Q: The target is a sugar phosphate isomerase/epimerase family protein from Saccharolobus.

Target sequence: METHDSLAKKDNLIKLINRLGENVGFVYDPVNIIFAGNSHEEVYPLISKRILQVHVKDFINRDNKREFVEPGKGIVPLEKIIGDLKNDNYGYYISVEW

Starting nanobody, numbered sequentially: QVQLQESGGGLVQAGGSLRLSCAASRSIDNAKALNWYRQPPGMQRELVATIRRNGDITYADSVKGRFTISRDRARNTVYLQMNSLKPEDTGVYYCNALIFVEEFGLNIQYWGQGTQVTVSS

Structure prediction before any mutation:
Amino acid sequence: METHDSLAKKDNLIKLINRLGENVGFVYDPVNIIFAGNSHEEVYPLISKRILQVHVKDFINRDNKREFVEPGKGIVPLEKIIGDLKNDNYGYYISVEW
Amino acid sequence: QVQLQESGGGLVQAGGSLRLSCAASRSIDNAKALNWYRQPPGMQRELVATIRRNGDITYADSVKGRFTISRDRARNTVYLQMNSLKPEDTGVYYCNALIFVEEFGLNIQYWGQGTQVTVSS
């Protein structure tokens, strides 16, 4: 369980995003967010206006290992993520991998 | 933060050559990919060439054999050598660096402002 390091990490993320210039976009990969110990809910609101690509993968935790699975069969909150993109009128690329 | 600046564009006759440069304000050695994109008049921006961190290089079919992407790590610079230019190569050429920030799991695309290439018939 992280306490002080988690709060400092979130503050550092906000500072990073606030320092980025105009000519910056994001490739949003929710799996990478989760693997880094963050969540869609923490990261997406900070970057949503500047996402230029979305990568869709899914995984499960099995025997202390991460195992990629068919999208929709894992723990990535894909319905929430796609819903948020629709609500924000996201019109760029989405790539699905399995 | 990385800033990218393209140079080397201009007006050239069909069959000619140009070399584009993209200078980075800091080291881009850790970039997952270094890319050239172009935007032809009235069209969407399209990928032209990629050099990945592992050294793999890919090109759009329309430029294979004519264009060469390369980098100079000491100068933090990416190049696009464009030979046998055609009028359809006309457009604004953009440098792009894809940088992964492992702490946050973020893939950040840094874009240059672009340099105009015009190929006359």
């Amino acid at each position: 369980m992280e306490t002080h390091d988690s709060l400092a990490k979130k503050d550092n993320l906000i500072k990073l995003i606030n320092r980025l210039g105009e000519n910056v976009g994001f490739v949003y990969d929710p799996v990478n967010i989760i693997f880094a110990g963050n969540s869609h809910e923490e990261v997406y609101p900070l970057i949503s206006k500047r996402i230029l690509q979305v990568h869709v993968k899914d995984f499960i935790n099995r025997d202390n290992k991460r195992e990629f699975v068919e999208p929709g069969k894992g723990i990535v909150p894909l319905e929430k993520i796609i819903g948020d993109l629709k609500n924000d009128n996201y019109g760029y690329y989405i790539s699905v991998e399995w | 933060q990385v800033q990218l600046q393209e140079s080397g564009g201009g007006l050239v006759q069909a069959g000619g050559s140009l070399r584009l440069s993209c200078a980075a304000s800091r080291s881009i050695d850790n970039a997952k990919a270094l890319n050239w994109y172009r935007q032809p008049p009235g069209m969407q921006r399209e990928l032209v060439a990629t050099i990945r961190r592992n050294g793999d290089i890919t090109y759009a079919d329309s430029v294979k054999g004519r264009f060469t992407i390369s980098r100079d790590r000491a100068r933090n610079t990416v190049y696009l050598q464009m030979n046998s230019l055609k009028p359809e190569d006309t457009g604004v050429y953009y440098c792009n660096a894809l940088i992964f920030v492992e702490e946050f799991g973020l893939n950040i695309q840094y874009w240059g402002q672009g340099t105009q290439v015009t190929v006359s018939s």

All structures and effects on binding here are computed predictions, not laboratory measurements.

What happens with glutamate in place of the nanobody's Ala33, proline in place of Phe104 and arginine in place of Gly105?

A: This mutant scores far below the starting design, our reference, and has no reliable pose. In the reference, CDR3 residue Phe104 rests against the target's Lys9, Asn12, Leu13 and Leu16. Gly105 only grazes the target, and Ala33, in CDR1, makes no stable contact. No single change can be blamed.

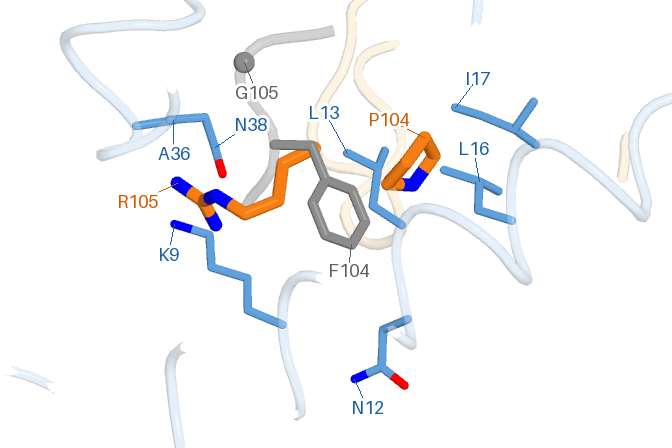
Proline in place of Phe104 and arginine in place of Gly105, overlaid on the earlier pose near target Leu13 and Leu16, with old side chains gray, new ones orange and target residues blue. Dashes in these pictures mark polar contacts in a single prediction; the text follows the consensus of the predictions, so the two can differ.

Q: And tyrosine in place of Phe104, with leucine in place of Gly105?

A: The predicted loss is large, again without a dependable pose. A hydroxyl may suit the target's leucines poorly, but the effect of enlarging Gly105 cannot be separated from that.

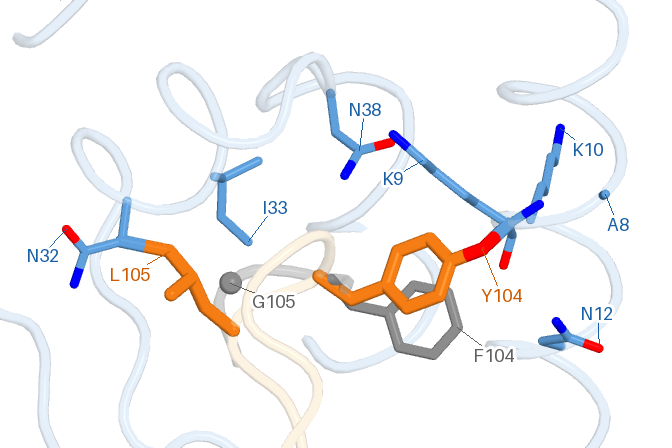
Tyrosine in place of Phe104 and leucine in place of Gly105, near target Lys9, Asn12 and Asn32.

Q: What about glutamate in place of Gly105 and alanine in place of Leu106?

A: The pair underperforms badly in silico, leaving the placement uncertain. Leu106 lies against the target's Phe26 and Ile33, and alanine is probably too short to cover that hydrophobic surface.

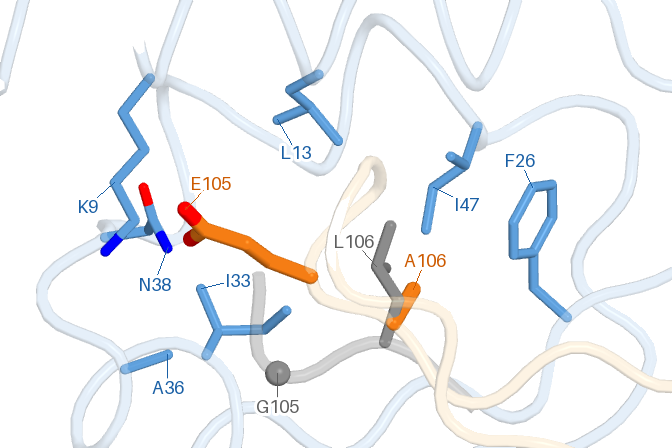
Glutamate in place of Gly105 and alanine in place of Leu106, overlaid on the earlier pose near target Phe26 and Ile33.

Q: Asparagine in place of Gly105, histidine in place of Asn107 and leucine in place of Ile108?

A: That is expected to reduce affinity. Asn105 hydrogen-bonds to the backbone of target Asn32, and His107 keeps the backbone bond to target Val27. Leu108 adds target Leu20, Val24 and Gly25 to isoleucine's contact with Phe26. However, the binder's Phe100 leaves Asn32 and its Tyr110 leaves Leu20, which may outweigh these additions.

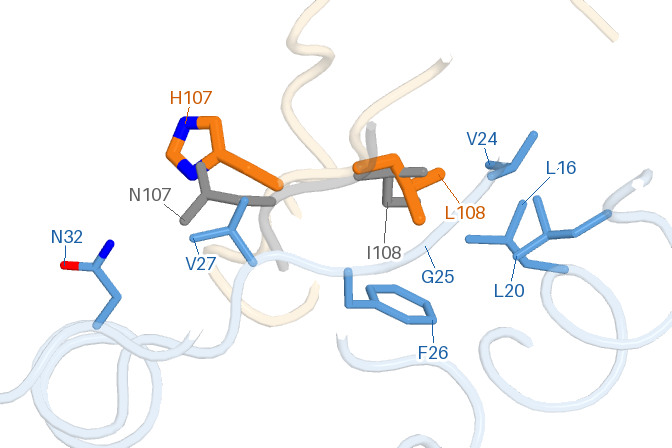
Histidine in place of Asn107 and leucine in place of Ile108, beside target Leu20, Phe26 and Val27.

Q: Valine in place of Phe100, glutamine in place of Ile108 and leucine in place of Tyr110?

A: The mutant scores far below the reference, with no trustworthy pose. The original residues cover the target's Asn32, Phe26, and Leu20 with Val24, respectively. Removing two rings and making position 108 polar plausibly weakens that packing.

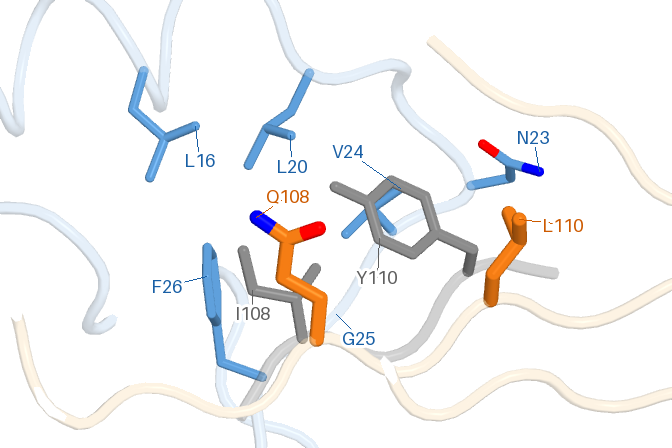
Glutamine in place of Ile108 and leucine in place of Tyr110, near target Leu20, Val24 and Phe26.

Q: Proline in place of Phe104 and phenylalanine in place of Gln109?

A: This outperforms the reference in silico and replaces it. Phe109 keeps the backbone bond to target Gly25 and extends the packing from Val27 to Gly25, Phe26, Leu52 and Gln53. A ring seems well suited to this largely nonpolar strand surface. Pro104 gives up target Lys9 but retains Asn12, Leu13 and Leu16, and the binder's Leu106 now reaches both leucines. Framework Arg45 also gains a hydrogen bond to target Tyr92. The two changes share the credit.

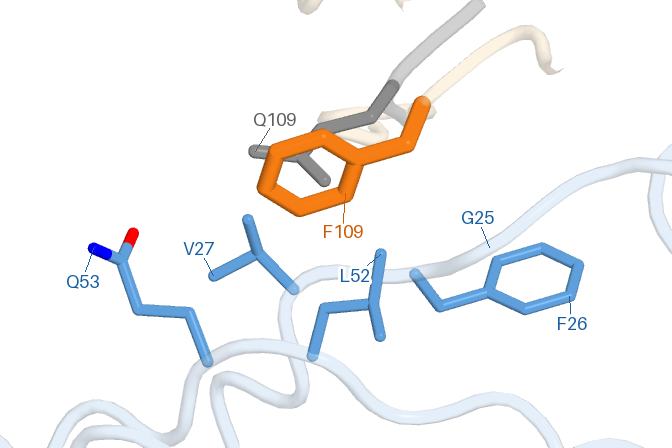
Phenylalanine in place of Gln109, beside target Phe26, Val27 and Leu52.

Q: Serine in place of Asn54, arginine in place of Gly105 and glutamine in place of Asn107?

A: Together they give a predicted gain and become the reference. Arg105 lies against target Asn32, which glycine only brushes. Gln107 preserves the backbone bond and packing with target Val27, while position 54, in CDR2, still has no lasting contact. Arginine's reach may help, though it is not isolated. The first mutant also contains Pro104 and Arg105, so their effect apparently depends on the remaining sequence.

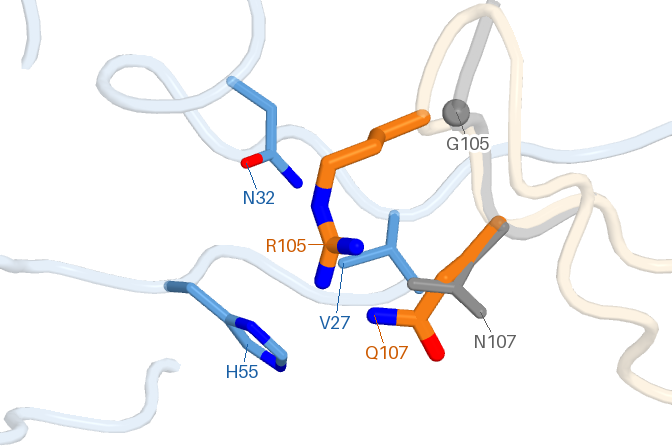
Arginine in place of Gly105 and glutamine in place of Asn107, near target Val27, Asn32 and His55.

Q: Glutamine in place of Leu98, asparagine in place of Leu106 and tyrosine in place of Phe109?

A: Affinity is expected to fall sharply, and no convincing pose emerges. All three add polarity, which probably matters most where Leu106 meets the target's Leu13, Leu16 and Phe26, and where Phe109 covers the strand. Leu98 merely skims target Val27.

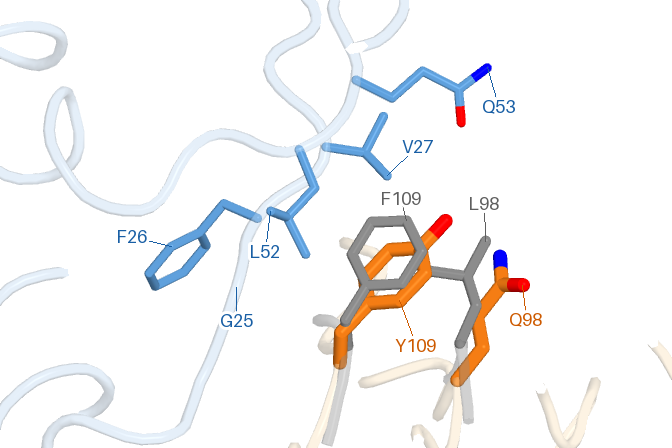
Glutamine in place of Leu98 and tyrosine in place of Phe109, near target Val27 and Leu52.

Q: Isoleucine in place of Leu98 and valine in place of Ile108?

A: A large predicted loss follows, with no reliable pose. Valine shortens a side chain that now touches the target's Leu20 and Val24, but the contacts hardly explain so great an effect.

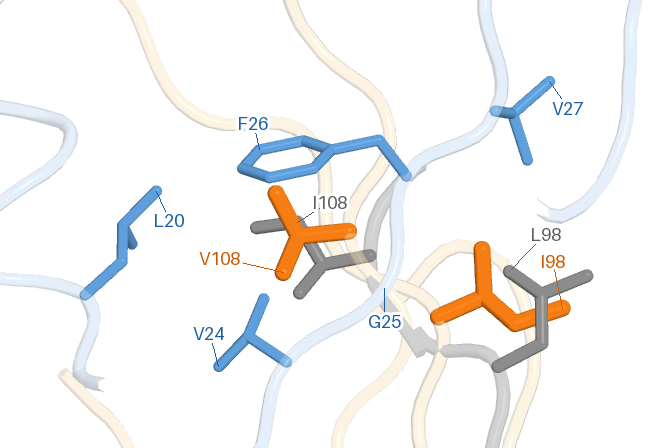
Isoleucine in place of Leu98 and valine in place of Ile108, near target Leu20, Val24 and Val27.

Q: Phenylalanine in place of Leu106 and leucine in place of Tyr110?

A: This scores below the reference. Phe106 keeps the target's Leu13 and Phe26 but loses Leu16. Leu110 only brushes target Asn23 and Val24, whereas tyrosine packs against Leu20 and Val24. Both replacements seem to fit less closely despite being hydrophobic.

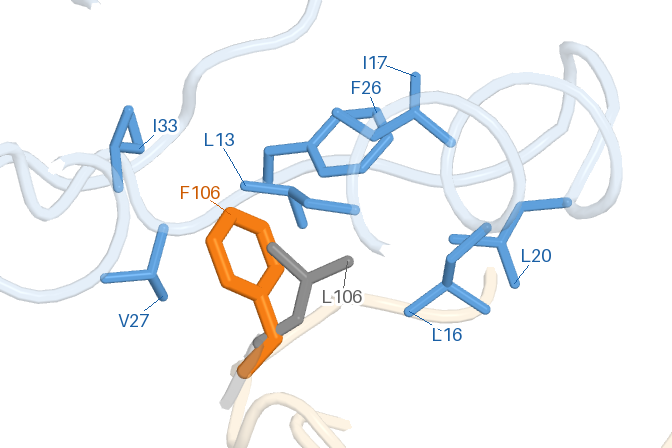
Phenylalanine in place of Leu106, near target Leu13, Leu16 and Phe26.

Q: Alanine in place of Pro104 and glutamine in place of Phe109?

A: It underperforms heavily in silico, without a settled pose. Losing the ring that spans the target's Phe26, Val27 and Leu52 is a likely cause, though alanine also offers the target helix less surface than proline.

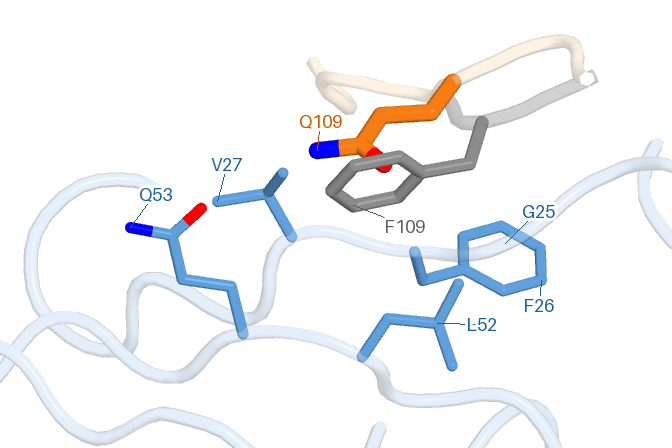
Glutamine in place of Phe109, near target Phe26, Val27 and Leu52.

Q: Phenylalanine in place of Ile108 and arginine in place of Tyr110?

A: The pair is expected to enhance affinity and is carried forward as the reference. Phe108 touches the target's Phe26 as well as Leu20 and Val24, apparently filling the space between helix and strand. Arg110 stays against Val24 and hydrogen-bonds to the backbone of Leu20. The binder's Val101 also picks up target Leu16, and Trp111 regains a backbone bond with target Asn23. Either change could drive the gain.

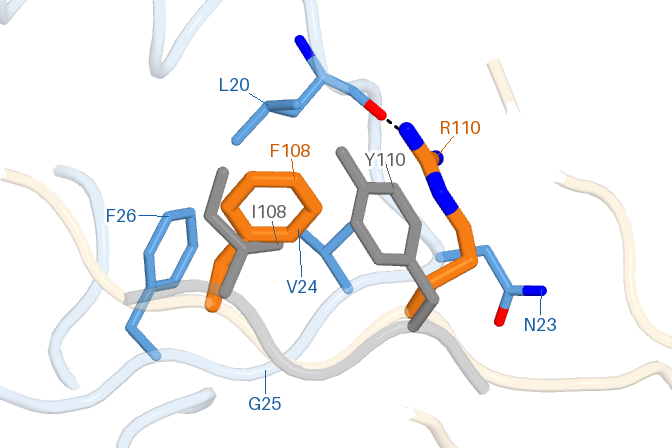
Phenylalanine in place of Ile108 and arginine in place of Tyr110, beside target Leu20, Val24 and Phe26.

Q: Isoleucine in place of Val101 and glutamate in place of Arg110?

A: The predicted loss is large. Ile101 still meets target Leu16, but Glu110 loses the bond to target Leu20 and only grazes Asn23 and Val24. Glutamate cannot donate a hydrogen bond to a backbone carbonyl, making it the likelier cause. The binder's Arg45 also loses target Tyr92.

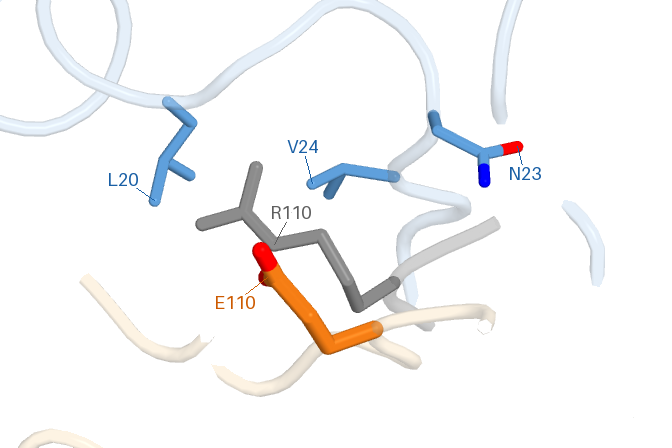
Glutamate in place of Arg110, near target Leu20, Asn23 and Val24.

Q: Methionine in place of both Gln107 and Phe109, with tyrosine in place of Arg110?

A: The mutant scores far below the reference and cannot be placed with confidence. Tyr110 is compatible with earlier references, so suspicion falls more on the methionines, especially the flexible chain replacing Phe109's flat ring on the target strand.

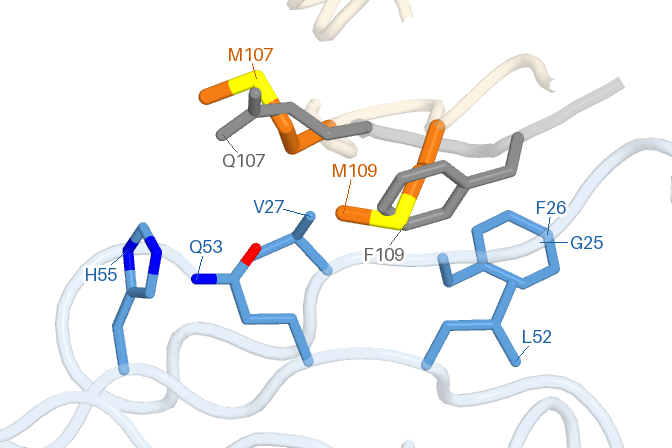
Methionine in place of Gln107 and Phe109, near target Val27, Leu52 and His55.

Q: Phenylalanine in place of Pro104 and leucine in place of Phe109?

A: This is expected to reduce affinity greatly. Phe104 touches the same target residues as proline, although the binder's Leu106 loses target Leu13 and Leu16. Leu109 keeps the backbone bond to target Gly25 but none of the ring's packing, suggesting that hydrophobicity alone is insufficient there.

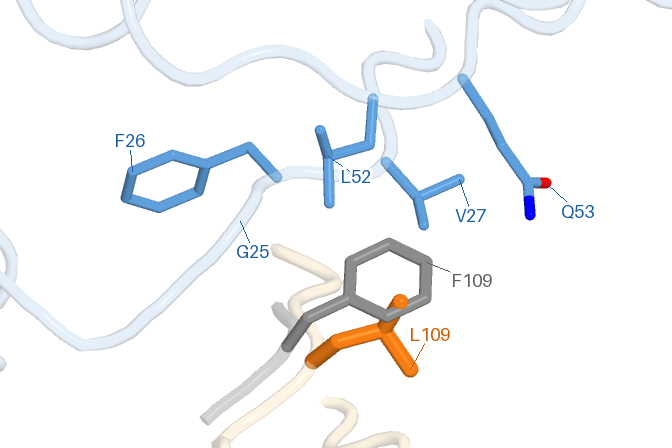
Leucine in place of Phe109, near target Gly25, Phe26 and Leu52.

Q: Leucine in place of Val101, tryptophan in place of Leu106 and valine in place of Phe108?

A: The combination underperforms in silico. Trp106 additionally reaches the target's Ile17 and Val43, but Val108 loses Leu20, and Leu101 shifts from Leu16 to Leu20. The binder's Pro104 loses target Asn12 and Leu13, and Arg105 loses Asn32, so the bulky tryptophan may displace its neighbours.

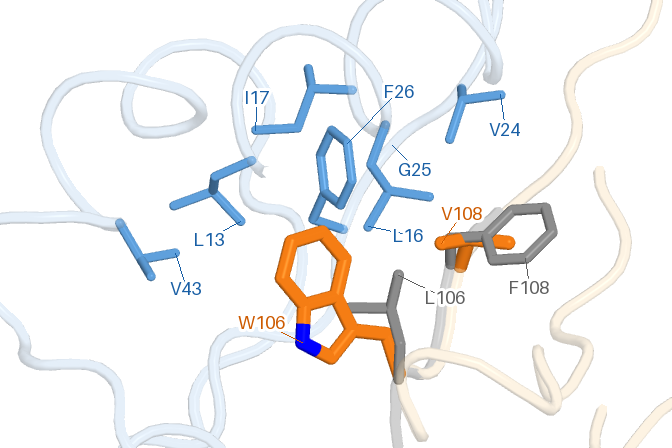
Tryptophan in place of Leu106 and valine in place of Phe108, near target Ile17, Phe26 and Val43.

Q: Which design is best overall?

A: The one carrying Ser54, Pro104, Arg105, Gln107, Phe108, Phe109 and Arg110. It scores far above the start, with a confidently predicted interface.

Final sequence: QVQLQESGGGLVQAGGSLRLSCAASRSIDNAKALNWYRQPPGMQRELVATIRRSGDITYADSVKGRFTISRDRARNTVYLQMNSLKPEDTGVYYCNALIFVEEPRLQFFRWGQGTQVTVSS

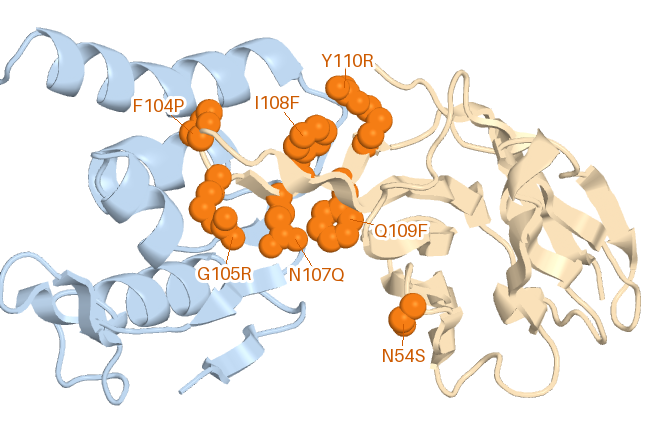
The final complex, with the target pale blue, the binder pale orange and side chains that differ from the start as orange spheres.

Q: What does this target want from a binder?

A: The predictions favor a CDR3 that pairs with the target's strand, with backbone bonds from binder positions 107, 109 and 111 to Val27, Gly25 and Asn23. They favor nonpolar side chains over the target's Leu13, Leu16, Leu20 and Phe26: proline at 104, leucine at 106 and phenylalanine at 108. Phenylalanine at 109, reaching target Leu52, is particularly well supported, since every mutant replacing it scores far lower. At the edges, arginines at 105 and 110 suit target Asn32 and the Leu20 backbone.

The predictions argue against polar or small residues at 106 and 108, larger rings at 106, and leucine or glutamate at 110. Because every mutant combines changes, each preference remains an inference.